A nanobody against an archaeal baseplate protein: substitutions at a mixed greasy and charged site

A binder for this site has to solve two problems at once. Part of the surface is greasy and rewards side chains that can be buried, while the ground around it is crowded with charges of both signs, so a side chain that suits one spot may be repelled a short distance away. The target is a baseplate protein from Archaea, and the sequence shown may be one domain of it. The binder is a nanobody, a single antibody domain that makes most of its contacts through three loops, CDR1, CDR2 and CDR3. Every structure and ranking described here was computed, and nothing was tested at the bench.

Target sequence: MALPKLNIVKHNLILPSTGKKYIFRPFLVKEEKILMMAMESGEATDMIHALRDIITSCVEGDIKVNDLPMFDIEYIFLQLRSRSIGEKTPITYSLENDNCEKVKGANCSYLVEINLDEVQVEKNKDHKDIIDLTKEIKIKMRYPKIEASAEIIGLDGEKLIDKTFSMIGDCMEYIMEREEMHQTSDYSQKEVDDFLNSLSSPQFREIQKFFDTMPKLRKEVTAKCSECGKENKRVLEGLGDFFV

Starting nanobody: QVQLQESGGGLVQPGGSLRLSCAASGLPISSYNTGWFRQAPGKEREFVAMINFLLGDTDYADSVKGRFTISRDNGKNTVYLQMDSLKPEDTAVYYCAARRYWRWFSTEPEDYRSWGQGTQVTVSS

Folding the sequences together gives this model.
Amino acid sequence: MALPKLNIVKHNLILPSTGKKYIFRPFLVKEEKILMMAMESGEATDMIHALRDIITSCVEGDIKVNDLPMFDIEYIFLQLRSRSIGEKTPITYSLENDNCEKVKGANCSYLVEINLDEVQVEKNKDHKDIIDLTKEIKIKMRYPKIEASAEIIGLDGEKLIDKTFSMIGDCMEYIMEREEMHQTSDYSQKEVDDFLNSLSSPQFREIQKFFDTMPKLRKEVTAKCSECGKENKRVLEGLGDFFV
Amino acid sequence: QVQLQESGGGLVQPGGSLRLSCAASGLPISSYNTGWFRQAPGKEREFVAMINFLLGDTDYADSVKGRFTISRDNGKNTVYLQMDSLKPEDTAVYYCAARRYWRWFSTEPEDYRSWGQGTQVTVSS
């Protein structure tokens, strides 16, 4: 004899990167446990595994989480949170070197309530995934995957530079020479790295624009100090800004 | 968390030069995008210059291109803004700002999380 199964209301989401439709259910206690355990460990790898497991468990169908860009992962999690706990969340913060006009010696404590249903993945109309390096050479870029993005978090100095270049190389899908296509998967890692390292600074800057202009989970807010009413504008980007 | 302290502001005649310094403590400035912003009385804080974490690539507001130069000394954990050919319209409080490596070229004040106190630059005849 099995224990009774509880009915769960399901919801729709549209994946920002592809427009593909999925059906999902809210968090259950088991997903909350996964998330809390990952937060307690403090390891970026554990958090990535938790996000992957939670999305796989809550979203119906064959969603390949490891193939999604971070802005899709963040959007899906935002939708899950909104339907699981509620769409409204308070954000409170203070700024260094910011003196409250009413409470002497204290920084302002800014407060705003965010409606998570109003947060969208921002798209930039100047964004191009095909980069013109010369009149004859173009690169097709793809978005970084969740695992590559996570390997960079917390790195400093030379390790940060090395891993960032590795990620950029992995984002080059193919190189077009006139009309001849070179799939980067047909070349060794060293050959791809050598090509990336051969770029001039202006050419490399065009690749950096791909990352700066790619879609982002973003919300501009105006918060007010609870004491003096002073306003502060802040851009919320990524899960860290919307949640603890 | 990185802490930032500006210095080098002052009074200068039109056509003169100043060098602003932004000393960082806590964490290595080389892991941050670092920028200079300025705010004149009654105006919004506006972008002046930035230097990115990856290769030290720079960007400048159109109003300062060719006159201002941002640079970084990782050994001193300091970012500089060399201001040449100063004009009265450059008069403002100049702020140093930093954001850890999540954007490569950040020109909006709202993108930055760490800010200094600011240093006054006055260009007057």

Residues are numbered sequentially along each chain. In the starting model, CDR2 laid Leu54 and Leu55 against the target's greasy patch, where Leu54 met Ile161, Thr164, Phe165 and Phe204. CDR3 supplied aromatic side chains, along with charged ones facing the target's Arg218, Lys233, Arg234, Glu237 and Asp241. CDR1 reached the target's Asp156 through Ser31. Each mutant below was compared with the baseline, meaning the best design up to that point.

The first mutant carried two CDR3 substitutions, R103T and W104F. It ranked far better than the baseline in predicted binding, and both were carried forward. Arg103 had paired with the target's Glu237 but sat close to the like-charged Lys216 and Arg218; Thr103 made only slight contact with Asp212. Phe104 kept Trp104's packing on Thr164, Gln208 and Phe211 and its backbone hydrogen bond to Asp212, while the binder's Arg99 took over the salt bridge with Glu237. Relief from charge repulsion may have contributed, though the two effects cannot be separated.

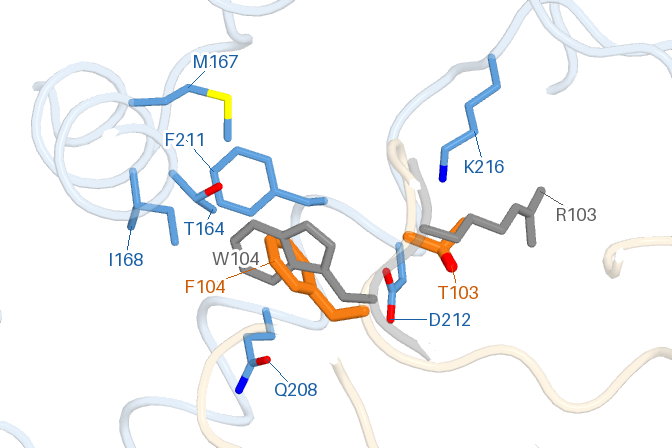
R103T and W104F beside the target's Thr164, Gln208, Phe211, Asp212 and Lys216, with the old side chains gray, the new ones orange and the target blue. Dashes in these pictures mark polar contacts in a single prediction; the text goes by what most predictions agree on, which may be fewer bonds.

The next mutant combined P28L in CDR1 with L54R in CDR2. It ranked far worse, and the baseline stood. Pro28 had rested on the target's Asp156, and Leu54 had filled the greasy patch. The model no longer placed this mutant reliably, so its new contacts cannot be read. A likely reason is that arginine brought a charge to a patch suited to a greasy side chain.

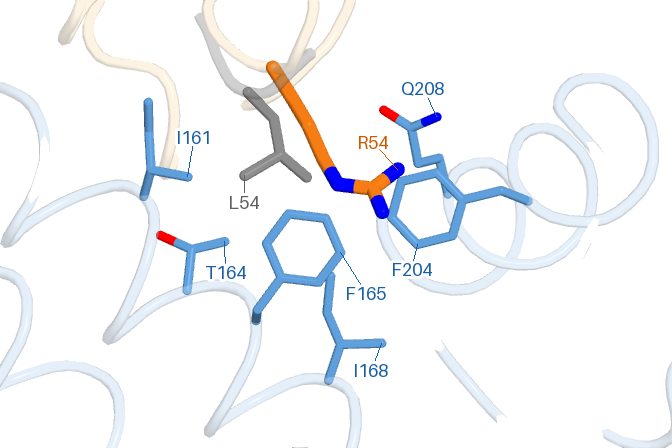
L54R, laid onto the earlier design's pose, near the target's Ile161, Thr164, Phe165 and Phe204.

L54T was then paired with F105E in CDR3, and this mutant also ranked far worse. Phe105 had packed on the target's Arg205 and Gln208, with a backbone hydrogen bond to Asp212. Again no dependable placement emerged. Threonine is smaller and more polar than leucine, and glutamate put a negative charge near Asp212; either could have hurt.

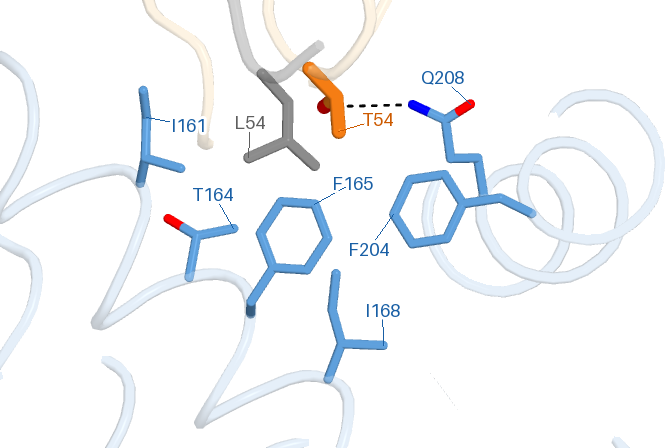
L54T near the target's Ile161, Thr164, Phe165 and Phe204.

A mutant with L54Y and F104L fell far below the baseline in the ranking. Its predicted position was too uncertain to interpret. Tyrosine is bulkier than leucine and carries a polar hydroxyl, while leucine at 104 gave up the aromatic ring that had packed on Thr164, Gln208, Phe211 and Asp212. Size and shape may both have mattered, but the pair does not say which substitution did the damage.

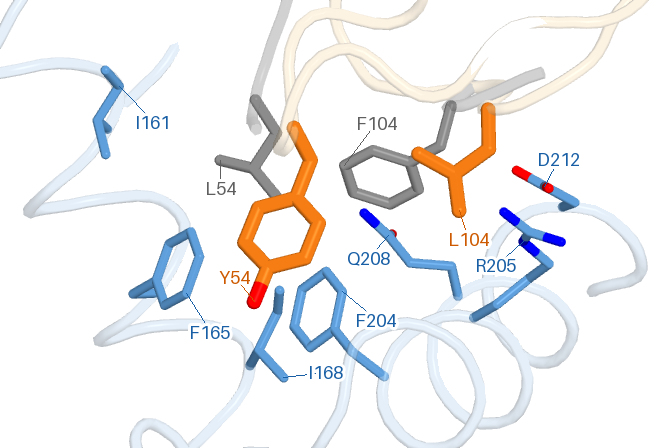
L54Y and F104L near the target's Ile161, Phe165, Phe204, Gln208 and Asp212.

F53W and F104W enlarged two aromatic side chains together, and the result ranked far worse. Phe53, in CDR2, had packed on the target's Leu160 and Thr164. With both tryptophans present, the binder could not be positioned with confidence. The added bulk may have been hard to accommodate, although the model does not show where.

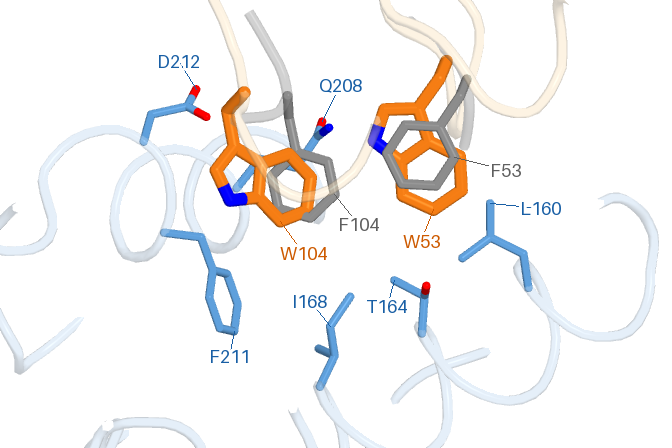
F53W and F104W near the target's Leu160, Thr164, Gln208, Phe211 and Asp212.

F105D and R113S, both in CDR3, gave a mutant that ranked far worse. In the baseline, Arg113 formed a salt bridge with the target's Asp241 and a hydrogen bond to the backbone of Val235, and it also packed on Arg234. Serine is too short and uncharged to replace that salt bridge, and aspartate at 105 lost the aromatic ring. The mutant's own pose was not trustworthy enough to show more.

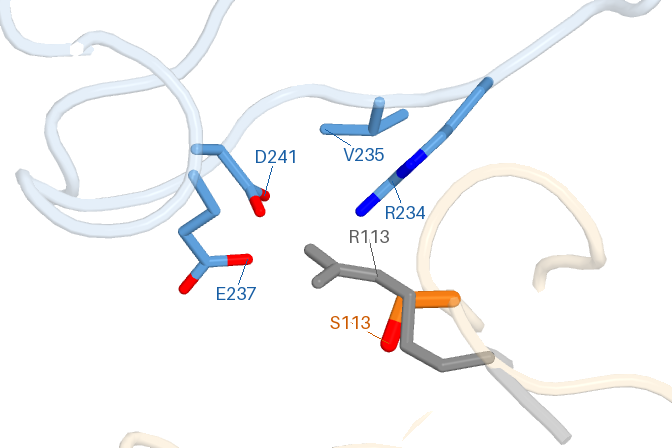
R113S near the target's Arg234, Val235, Glu237 and Asp241.

N52D in CDR2 was tried with R113N, and the mutant ranked far worse. Asp52 kept the hydrogen bond that Asn52 had made to the target's Gln208. Asn113, however, retained only a faint contact with Arg234, losing both the salt bridge with Asp241 and the bond to Val235. The loss of arginine's charge offers a plausible explanation, but hydrogen bonds from Asp57 and Glu110 disappeared as well.

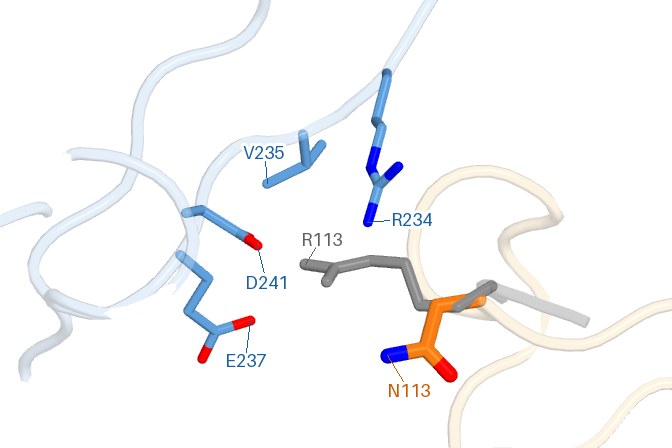
R113N near the target's Arg234, Val235, Glu237 and Asp241.

P28H and R113Y together ranked worse, though not drastically so. His28 held no stable contact where Pro28 had touched Asp156. Tyr113 still packed on the target's Arg234, but it could not supply the positive charge that had paired with Asp241, which may account for part of the decline.

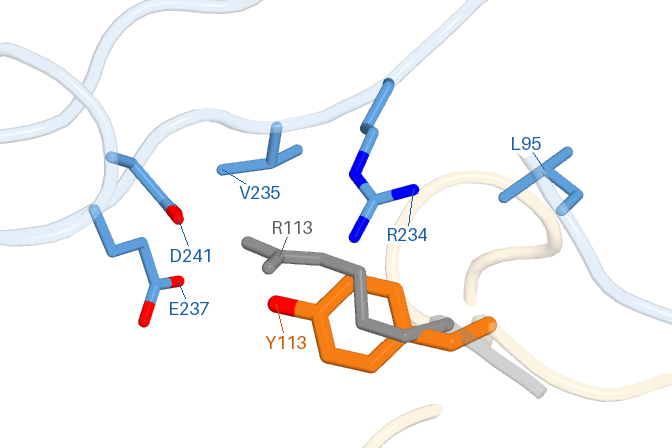
R113Y near the target's Leu95, Arg234, Val235 and Asp241.

The mutant bearing F105Q and E110S ranked far worse. Gln105 preserved the backbone hydrogen bond to Asp212 but not the packing on Arg205 and Gln208. Ser110 still packed on Lys233 and Arg234, and it gained a hydrogen bond to Glu220, which had sat near the like-charged Glu110. Elsewhere, Ser31 lost its hydrogen bond to Asp156, and Asp57 replaced Asp59 as the partner of Arg205. The missing aromatic ring at 105 is the likelier weakness, but this remains an inference.

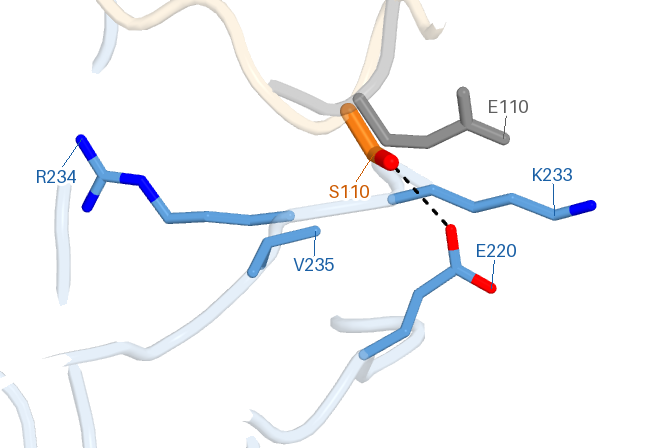
E110S near the target's Glu220, Lys233, Arg234 and Val235.

Two neighboring CDR3 substitutions, E110A and D111E, ranked better together, and both joined the baseline. Ala110 kept the packing on Lys233 and Arg234 and the backbone pairing with Val235, while removing a negative charge from beside Glu220. Glu111 maintained the salt bridge with Arg218 and also packed on Val235. Less repulsion at 110 may have helped, but the gain belongs to the pair.

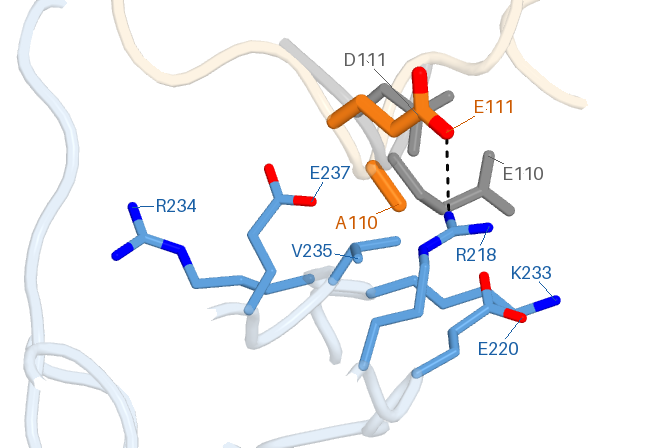
E110A and D111E near the target's Arg218, Glu220, Lys233, Arg234 and Val235.

S31E in CDR1 and D57N in CDR2 produced a mutant that ranked far worse. Asn57 kept Asp57's hydrogen bond to Gln208. Glu31 still reached the backbone of Gly157, but it brought a negative charge up to the target's Asp156, where Ser31 had made a hydrogen bond. That repulsion is a reasonable explanation for at least some of the loss.

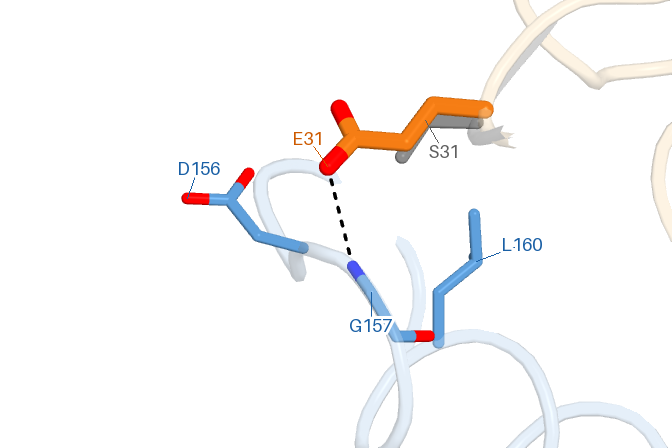
S31E near the target's Asp156, Gly157 and Leu160.

With Y101I and F105Y, both in CDR3, the ranking was far worse. Tyr105 reproduced the listed contacts of Phe105. Ile101, by contrast, gave up Tyr101's packing on Ile152 and Leu160 and its hydrogen bonds to the backbone of Ile152 and Gly154, leaving a marginal contact with Glu237. Isoleucine has neither a ring nor a hydroxyl, so the contacts point toward position 101, without clearing tyrosine at 105.

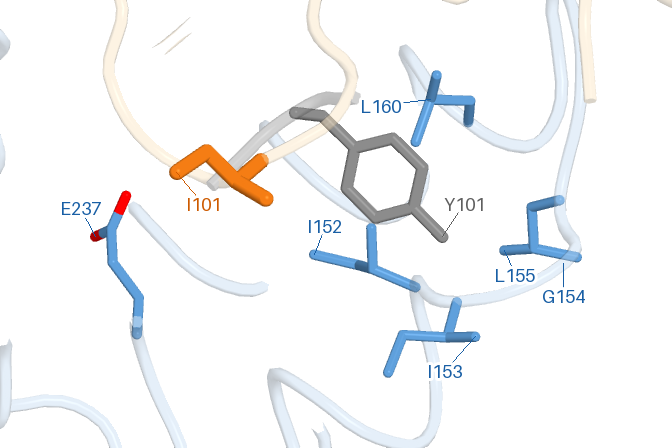
Y101I near the target's Ile152, Gly154, Leu160 and Glu237.

S31T and F105S ranked worse as a pair. Thr31 packed on Asp156 and Leu160 but lost Ser31's hydrogen bonds to Asp156 and the backbone of Gly157. Ser105 kept only the backbone hydrogen bond to Asp212, and the salt bridge between the binder's Arg100 and Asp156 also vanished. Serine is too small to replace phenylalanine's packing, one probable cause among several.

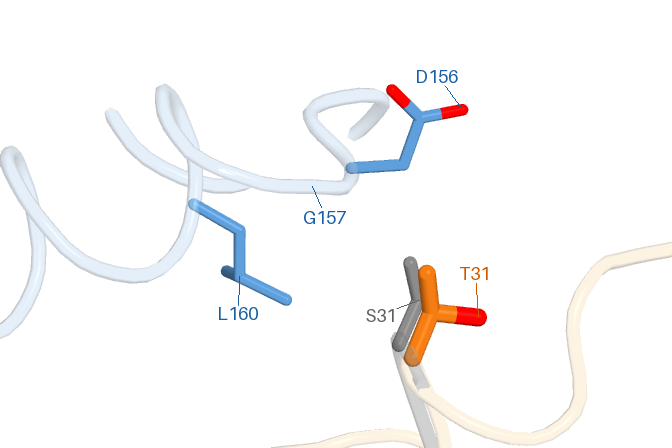
S31T near the target's Asp156, Gly157 and Leu160.

I29V in CDR1 and N52E in CDR2 gave a mutant that ranked better, so both substitutions entered the baseline. Neither Ile29 nor Val29 made a lasting contact with the target, and Glu52 only grazed Gln208, where Asn52 had formed a hydrogen bond. Changes elsewhere were more visible: Asp57 formed a salt bridge with Arg205, Trp102 packed on Met70, and Tyr101 exchanged Ile152 for Glu237. The contacts at the substituted positions do not themselves explain the gain.

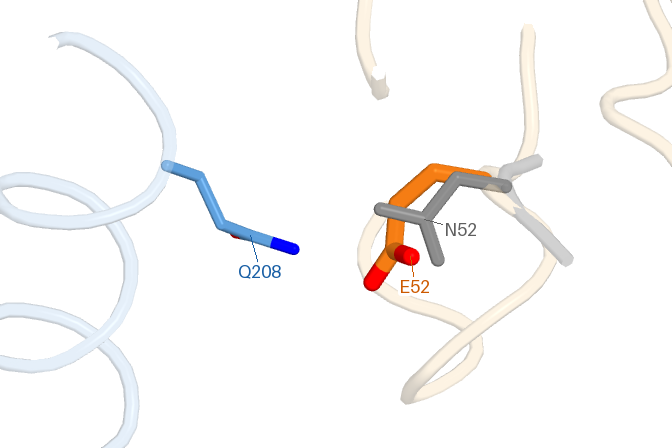
N52E near the target's Gln208.

L54S and D57P, both in CDR2, ranked far worse in combination. Leu54 had still been filling the greasy patch, and Asp57 had been paired with Arg205. No firm pose was predicted for the mutant. Serine is small and polar, and proline has no charge to offer Arg205, so either substitution could have weakened the loop's hold.

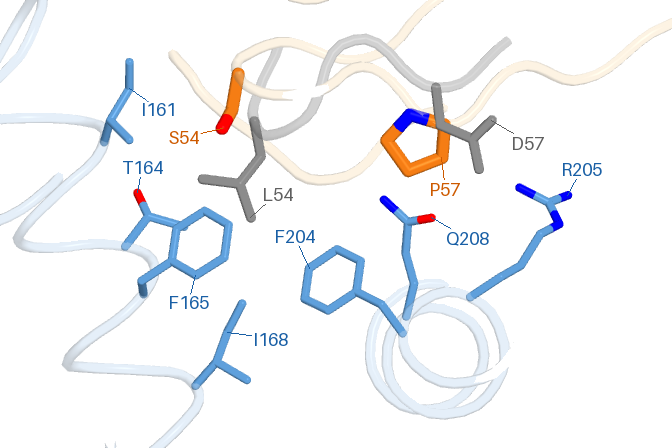
L54S and D57P near the target's Ile161, Phe165, Phe204, Arg205 and Gln208.

W102D and R113E, in CDR3, were also far worse in the ranking. Trp102 had spread over the target's Met70, Met167, Phe211, Met214 and Lys216, a largely greasy surface that suits a broad aromatic ring better than a small charged one. Glu113 reversed the charge that had paired with Asp241. The resulting pose was too doubtful to apportion the harm.

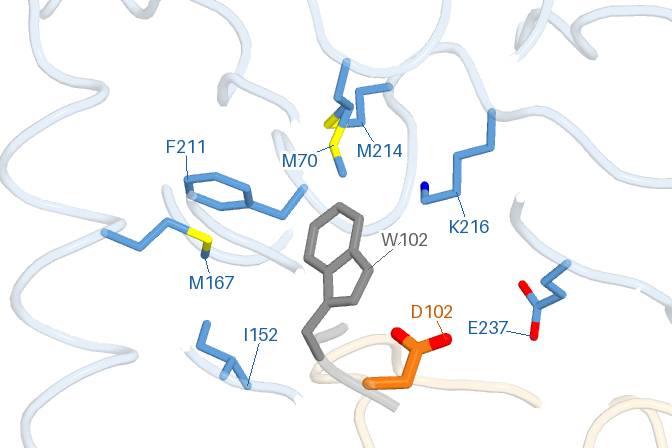
W102D, laid onto the earlier design's pose, near the target's Met70, Met167, Phe211, Met214 and Lys216.

S30E in CDR1 and F105L in CDR3 gave a mutant that ranked far worse. Glu30 packed on Ile161, where Ser30 had made only passing contact with Gly157 and Leu160. Leu105 kept its packing on Arg205 and its backbone hydrogen bond to Asp212 but lost Gln208. Trp102 also let go of Met70 and Phe211. The absence of an aromatic ring at 105 may have contributed.

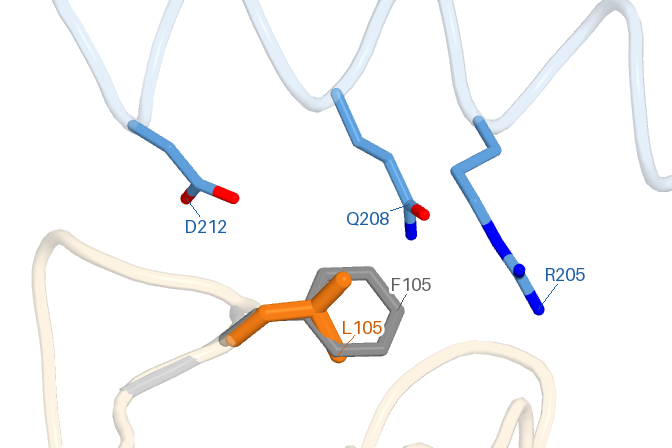
F105L near the target's Arg205, Gln208 and Asp212.

The best design was therefore the baseline carrying R103T, W104F, E110A, D111E, I29V and N52E, which ranked far better than the starting nanobody in predicted binding.

Final nanobody: QVQLQESGGGLVQPGGSLRLSCAASGLPVSSYNTGWFRQAPGKEREFVAMIEFLLGDTDYADSVKGRFTISRDNGKNTVYLQMDSLKPEDTAVYYCAARRYWTFFSTEPAEYRSWGQGTQVTVSS

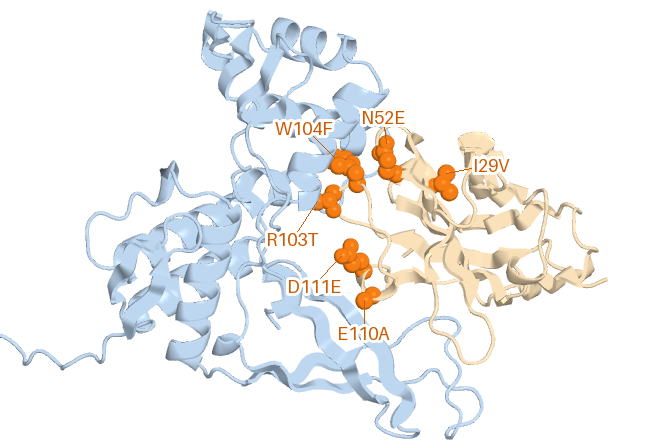
The whole final complex, with the target pale blue, the binder pale orange and the side chains that differ from the start shown as orange spheres.

The predictions favor a binder that fills the greasy patch and matches the charges around it. Leu54 carries much of the first task: arginine, threonine, tyrosine and serine there all ranked far worse, though always alongside another substitution. In CDR3, phenylalanine is favored at 104, where the leucine and tryptophan mutants both fell, and at 105, where no replacement succeeded, not even tyrosine. Trp102 suits the methionine-rich surface, and Tyr101 appears worth keeping, though each was tested only once and in a pair.

Among the charged contacts, Arg113 is best kept opposite Asp241, since serine, asparagine, tyrosine and glutamate all ranked lower. An acid at 111 suits Arg218, and acids at 57 and 59 suit Arg205. Position 110 favors a small, neutral side chain beside Glu220, although serine did not rescue its pair. Near Asp156, small Ser31 is preferred to glutamate or threonine. What to avoid is polarity or excess bulk in the greasy patch, and charge placed beside its own kind. Because the substitutions came in pairs, these are leanings from a model, not isolated effects.